The target is a MaoC-like domain-containing protein from Saccharothrix: MSVPAVGDRLAVVEVETISRERLREFAVVSGDDNPVHLDDEAARRGGLDGVVTHGMLVMAHLGRLVASAGALRSFKVRFTAPTPVGSRVTCGGKVVAVEAGTARLQVTAVREDGVTVARGEAVVEVRA

The starting design is a 79-residue minibinder: SKEKRTKAIEELFFALFEPGPSPKEAKEKLKKAFEKFKKAFPGFNPSPPFKPGAPPPKDPKEAFKGAENDPNVATFDFD

Predicted structure:
């Protein structure tokens, strides 16, 4: 394993779209059955264009990316735009700081139309 | 403990999208991972919906400015 350096890039991962069926299944497992994830009209009443993906599902893509770089010590995500059901999302990131066996990473999730839907920051312990 | 929380959240992240032998087995694995996650992070709200509002900061260095008051931010500390 090479020593991380500031500016090193993480793997770019294109994520398969999440179907309405998958959202229904996740609502059952998680207990998060907020109608904005299940019903287009409810989502529109909430100010969205239609059903949107659960934030945790988007966050998990970024989480897997940062966890592949090392053991998580902190992780935070800001959701910056909705992820409509069926969207294709690309995740990537970079090392922004290195300190004493740890690395700070910045990651983003971007829709195929170029809109950033989430930004994340993590600190990981680098595997030696 | 830090190691337990790290393991629980990593297991959940991989279980969400890991292919299983069958849809039923994949669902059970995810359910178990979610239960471990809830024990490790008992106060976590898994789905604050994105709320239209003030535009997020454009500068990546400011991506988490005001995060403590922002319902669109999820934070995990492992200490």
């Amino acid at each position: 394993m090479s020593v991380p350096a500031v500016g090193d890039r993480l793997a770019v991962v294109e994520v398969e779209t999440i179907s309405r069926e998958r959202l229904r299944e996740f609502a059952v497992v998680s207990g998060d059955d907020n109608p904005v994830h299940l019903d287009d009209e409810a989502a529109r009443r909430g100010g969205l264009d239609g059903v949107v993906t659960h934030g945790m599902l988007v966050m998990a893509h970024l989480g897997r990316l940062v966890a592949s770089a090392g053991a998580l010590r902190s992780f935070k995500v800001r959701f910056t735009a909705p992820t409509p059901v069926g969207s294709r999302v690309t995740c990537g990131g970079k090392v922004v700081a290195v300190e004493a066996g740890t690395a700070r990473l910045q990651v983003t999730a971007v829709r195929e139309d170029g809109v950033t839907v989430a930004r994340g920051e993590a600190v990981v312990e680098v595997r030696a | 403990s830090k190691e337990k929380r790290t393991k629980a959240i990593e297991e959940l992240f991989f279980a969400l999208f890991e292919p299983g032998p069958s849809p039923k087995e994949a669902k059970e694995k995810l359910k178990k991972a979610f239960e471990k996650f809830k024990k490790a992070f008992p106060g976590f709200n898994p789905s604050p919906p994105f709320k239209p509002g003030a535009p997020p900061p454009k500068d990546p260095k400011e991506a988490f400015k005001g995060a403590e008051n922002d319902p669109n931010v999820a934070t995990f500390d492992f200490d």

The binder's first two helices cover a largely nonpolar target surface around Phe26, Met56 and Ala60, while its C-terminal strand pairs with the target strand running from Arg73 to Phe79. All structures are computer models, and all effects on binding are predicted from them rather than measured. Each mutant is built on and compared with the incumbent, the best design so far.

## Mutant 1

Phe13 to Leu, Phe34 to Ser and Phe37 to Ile replace rings that together contact target residues including Phe26, Met56, Ala60 and Phe75. The combination is predicted to diminish binding. No reliable complex emerges, possibly because too much nonpolar bulk is lost.

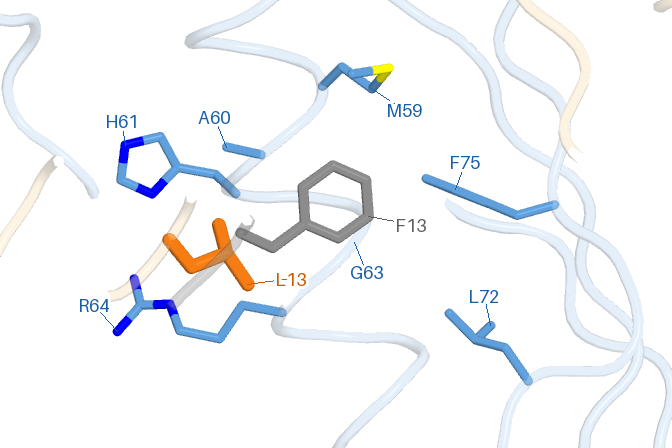
Phe13 to Leu near target Ala60, Gly63 and Phe75, with the old side chain gray, the new one orange and target residues blue. Throughout, dashed lines are the polar contacts of just the one model drawn; a bond that most other predictions lack is treated as absent in the text.

## Mutant 2

Glu10 to Arg and Ser47 to Gly alter residues resting on target Ala67 and Asp32, respectively. Predicted affinity is essentially unchanged, and the incumbent stays. Arg10 hydrogen-bonds to the Ala67 backbone while Gly47 only grazes Asp32, so gain and loss may cancel.

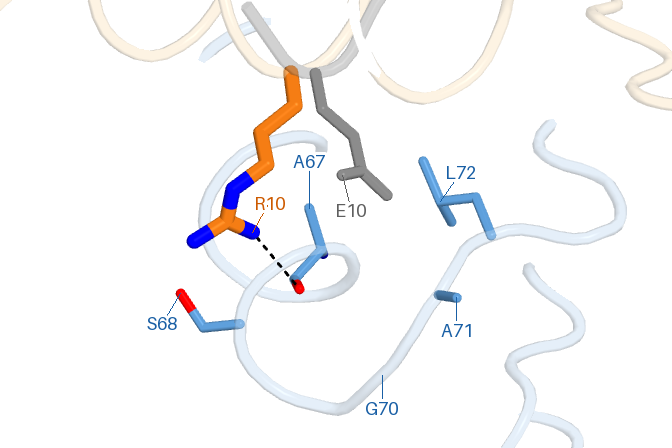
Glu10 to Arg near target Ala67, Ser68 and Leu72.

## Mutant 3

Phe34 to Met changes a helix residue lying against target Phe26, Val29, Ser30 and Met56; Phe50 to Pro changes a loop residue covering target Phe79 through Pro82. The pair is predicted to boost binding greatly and is carried forward. Met34 keeps the same partners, and Pro50 loses only Pro82. Flexible methionine may fit more easily and proline may steady the loop, but their contributions cannot be separated.

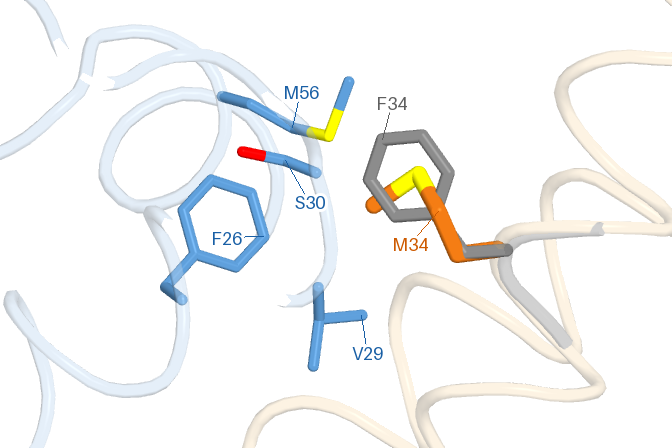
Phe34 to Met near target Phe26, Val29, Ser30 and Met56.

## Mutant 4

Lys2 to Arg and Glu3 to Val both lie near target Arg73, which the lysine contacts despite their like charges and the glutamate only brushes. These mutations are expected to reduce affinity. Neither new residue holds a contact, and binder Thr6 loses its hydrogen bond to Arg73, suggesting that the start of the helix shifts.

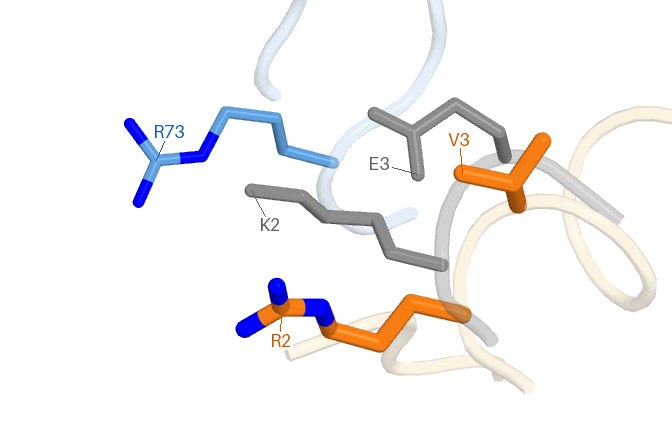
Lys2 to Arg and Glu3 to Val near target Arg73.

## Mutant 5

Phe14 to Glu replaces a ring resting on target Arg64 and Ala67. The mutation is predicted to diminish binding. Glu14 finds no lasting partner, even with Arg64 nearby, so the lost packing apparently goes uncompensated.

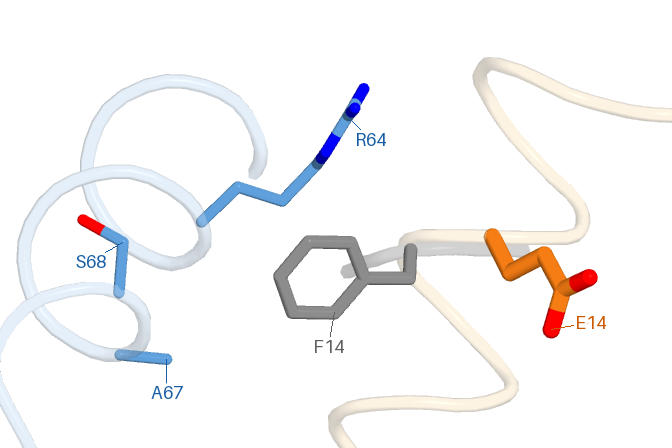
Phe14 to Glu near target Arg64, Ala67 and Ser68.

## Mutant 6

Leu16 to Met alters a contact with target Phe26 and Leu57, and Phe17 to Val one with target Ile18, Leu57, Ala60, His61 and Arg64. Expected affinity stays about level, and neither mutation is kept. Met16 adds target Met56 and Ala60, perhaps offsetting Val17's withdrawal from Ile18 and Leu57.

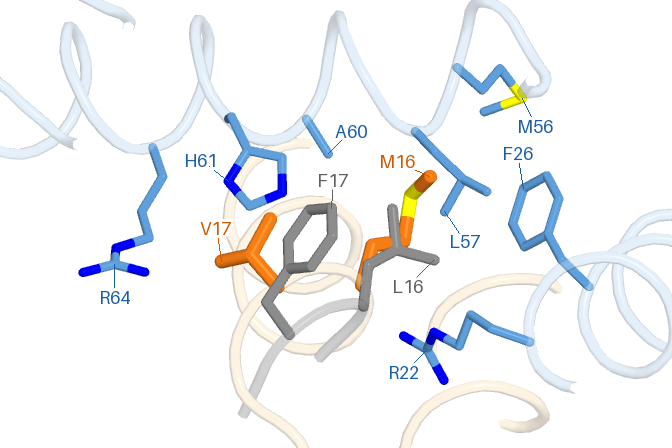
Leu16 to Met and Phe17 to Val near target Phe26, Leu57 and Ala60.

## Mutant 7

Phe64 to Asp, Phe76 to Leu and Phe78 to Tyr change rings that line the target strand from Leu72 to Arg78. Together they are expected to reduce affinity sharply. The binder has no dependable modelled placement; the paired strands may need this nonpolar cover.

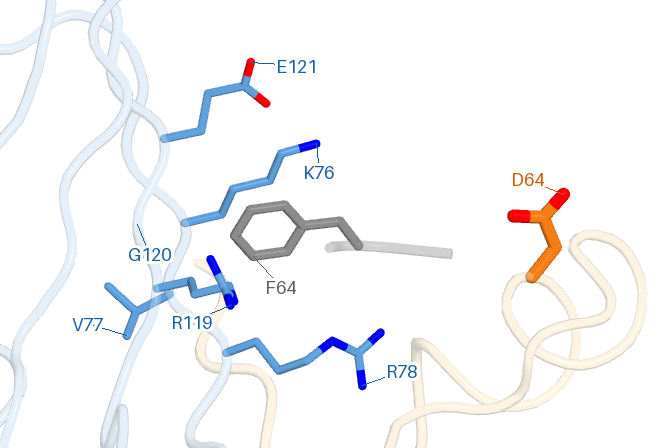
Phe64 to Asp, laid onto the earlier design's pose, near target Lys76, Val77 and Arg78.

## Mutant 8

Glu10 to Arg replaces a residue that contacts target Ala67 and Leu72 and forms a salt bridge with target Arg127. It comes with Lys38 to Arg and Ala63 to Ser, at positions hydrogen-bonded to target Ser30 and Arg78. The set is predicted to diminish binding. Those two bonds persist, but the salt bridge disappears and binder Thr6 loses contacts. Since Arg10 appears tolerated in mutant 2, the cost may reflect the newer background or its companion mutations.

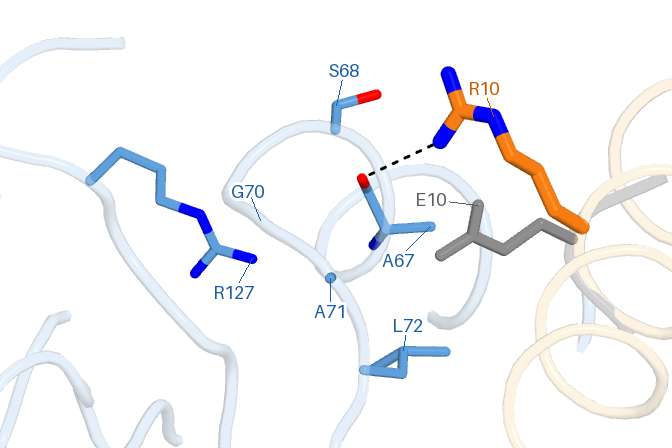
Glu10 to Arg near target Ala67, Leu72 and Arg127.

## Mutant 9

Phe44 to Leu changes a loop residue touching target Met56 and Met59. This single mutation is expected to reduce affinity substantially. Leu44 scarcely reaches Met56, suggesting that the methionines require the ring's length and broad face.

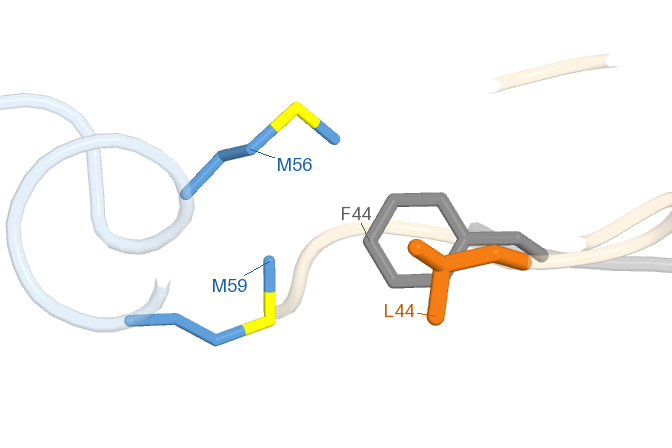
Phe44 to Leu near target Met56 and Met59.

## Mutant 10

Leu12 to Arg replaces a contact with target Met56, and Lys31 to Arg a glancing one with target Val29. The pair is predicted to diminish binding severely. No trustworthy complex results; a charge forced against nonpolar Met56 is a plausible, unisolated cause.

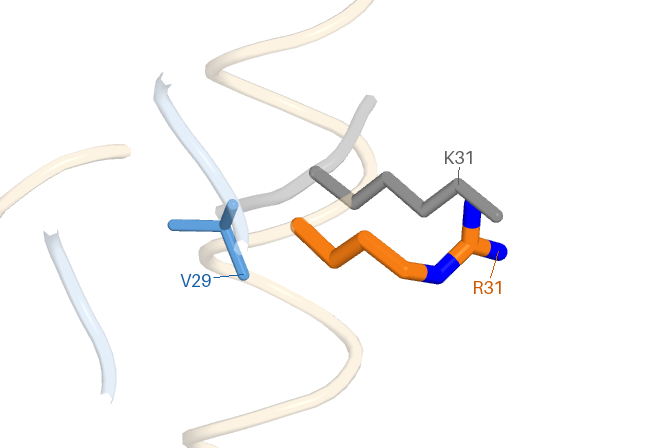
Lys31 to Arg near target Val29.

## Mutant 11

Pro60 to Phe changes a third-helix residue with no consistent target contact. It is expected to enhance affinity, and this mutant becomes the incumbent. Phe60 lies against target Gln106, Val107, Thr108 and Arg119, probably helping by burying additional sheet surface.

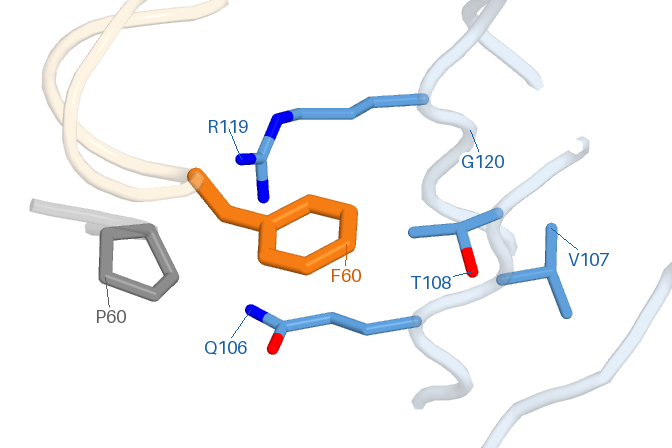
Pro60 to Phe near target Gln106, Val107, Thr108 and Arg119.

## Mutant 12

Thr6 to Arg, Phe14 to Asp and Phe17 to Val all fall in the first helix. Thr6 touches target Ala71 through Arg73, Phe14 target Arg64 and Ala67, and Phe17 the target patch around Leu57 and His61. The trio is predicted to boost binding and is carried forward. Arg6 retains Ala71 and a hydrogen bond to the Leu72 backbone, Asp14 forms a salt bridge with Arg64, and Val17 touches target Ala60, His61 and Arg64. The bridge may help, although Glu14 forms none in mutant 5, so side-chain length or the accompanying mutations probably matter.

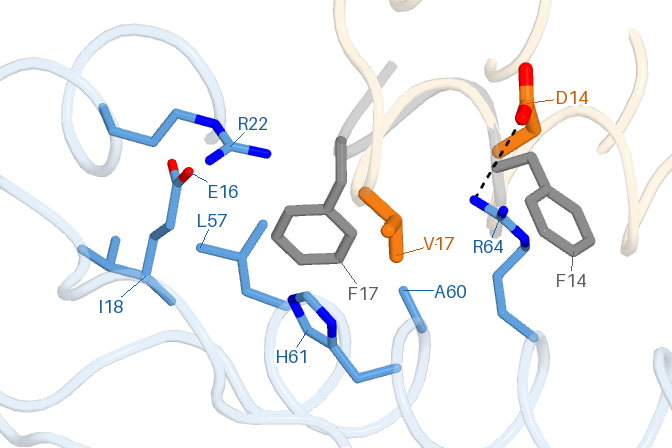
Phe14 to Asp and Phe17 to Val near target Ala60, His61 and Arg64.

## Mutant 13

Phe13 to Ile and Leu16 to Phe alter residues meeting the target helix around Ala60, while Val73 to Ile alters a contact with target Arg78. These mutations are expected to reduce affinity markedly. Ile13 loses target Met59 and Phe75, Phe16 loses target Met56 and the backbone hydrogen bond to target Arg22, and Ile73 retains Arg78. A poorer fit of the first helix seems likely.

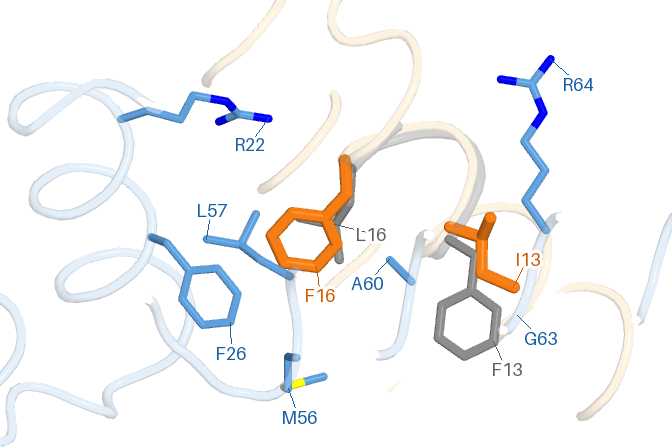
Phe13 to Ile and Leu16 to Phe near target Arg22, Phe26 and Ala60.

## Mutant 14

Asp14 to Gln replaces a salt-bridge partner of target Arg64, and Pro50 to Glu a residue covering target Phe79 through Ala81. The combination is predicted to diminish binding greatly. Gln14 touches Arg64 without pairing charges, and Glu50 shifts to skim target Asn34, Val36 and Leu48. Either change could be responsible.

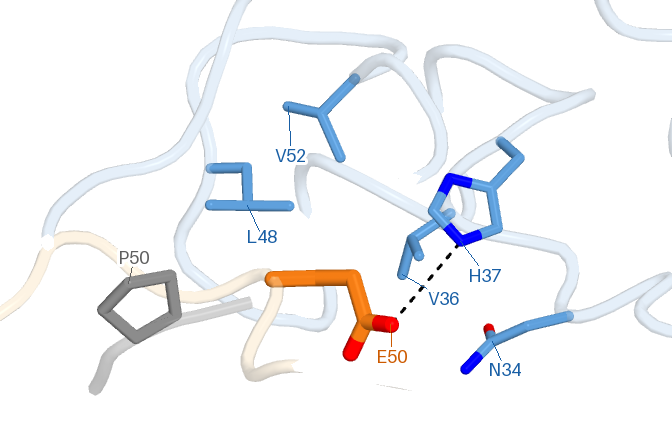
Pro50 to Glu, with the old binder laid onto the new pose, near target Asn34, Val36 and Leu48.

## Mutant 15

Ile9 to Tyr enlarges a residue in marginal contact with target Leu72. The mutation is expected to reduce affinity. Tyr9 meets target Leu72 and Phe75 and hydrogen-bonds to the target's Gly63 backbone, but binder Phe13 loses Phe75, suggesting that the rings compete for space.

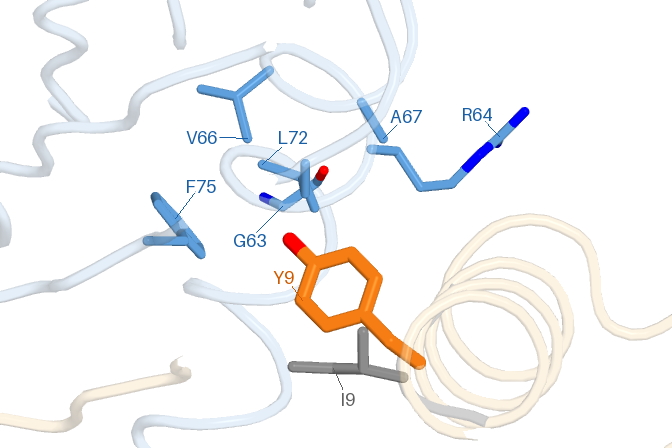
Ile9 to Tyr near target Gly63, Leu72 and Phe75.

## Mutant 16

Val17 to Trp enlarges a residue touching target Ala60, His61 and Arg64. It is predicted to diminish binding. Trp17 adds target Val15 and Ile18 and hydrogen-bonds to His61 and the target's Leu57 backbone, while binder Leu16 loses target Met56. These contacts do not readily explain the outcome.

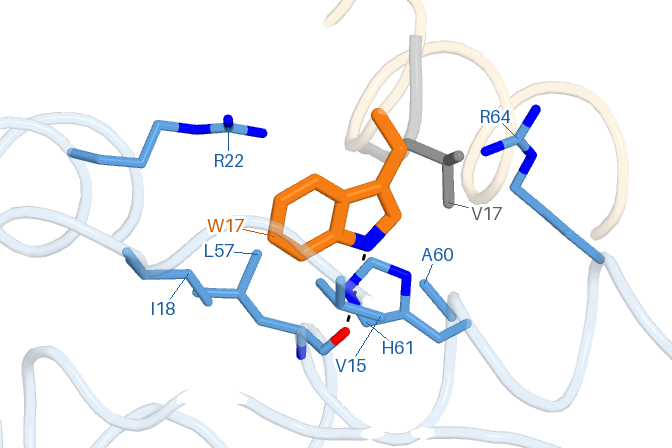
Val17 to Trp near target Ile18, Leu57 and His61.

## The best design

Mutant 12 is the best overall, with predicted binding far stronger than that of the start. It carries Thr6 to Arg, Phe14 to Asp, Phe17 to Val, Phe34 to Met, Phe50 to Pro and Pro60 to Phe.

Its sequence is: SKEKRRKAIEELFDALVEPGPSPKEAKEKLKKAMEKFKKAFPGFNPSPPPKPGAPPPKDFKEAFKGAENDPNVATFDFD

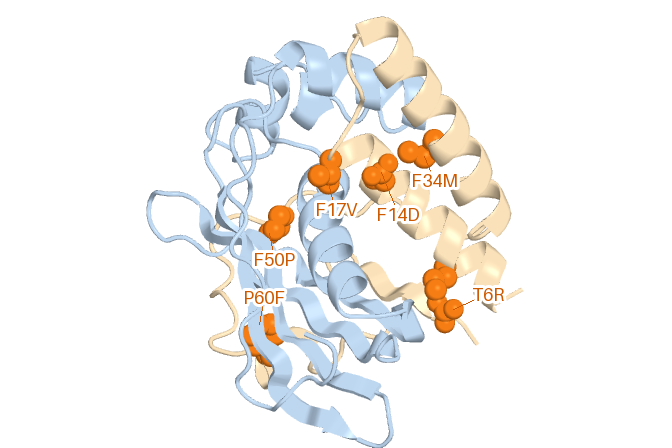
The final complex, with the target pale blue, the binder pale orange and side chains that differ from the start as orange spheres.

## What the target wants

The predictions favor nonpolar cover over the target helices around Phe26, Met56 and Ala60, supplied by binder Leu12, Phe13, Leu16, Met34, Phe37 and Phe44. On the target sheet, they favor backbone pairing flanked by binder Phe64, Phe76 and Phe78, with Pro50 in the nearby loop and Phe60 extending the footprint. Single mutations support the rings at binder positions 44 and 60 most directly; the other preferences rest on grouped mutations. Binder Arg6, Asp14 and Val17 are favored as a set, providing a hydrogen bond to the target backbone, an acid paired with target Arg64 and a compact nonpolar contact.

The predictions argue against shortening binder Phe44 to leucine, placing large rings such as tyrosine at position 9 or tryptophan at 17, and exchanging packing at 14 for an unpaired charge. More tentatively, they disfavor charges at binder positions 12, 50 and 64. Additional contacts alone do not guarantee higher predicted affinity.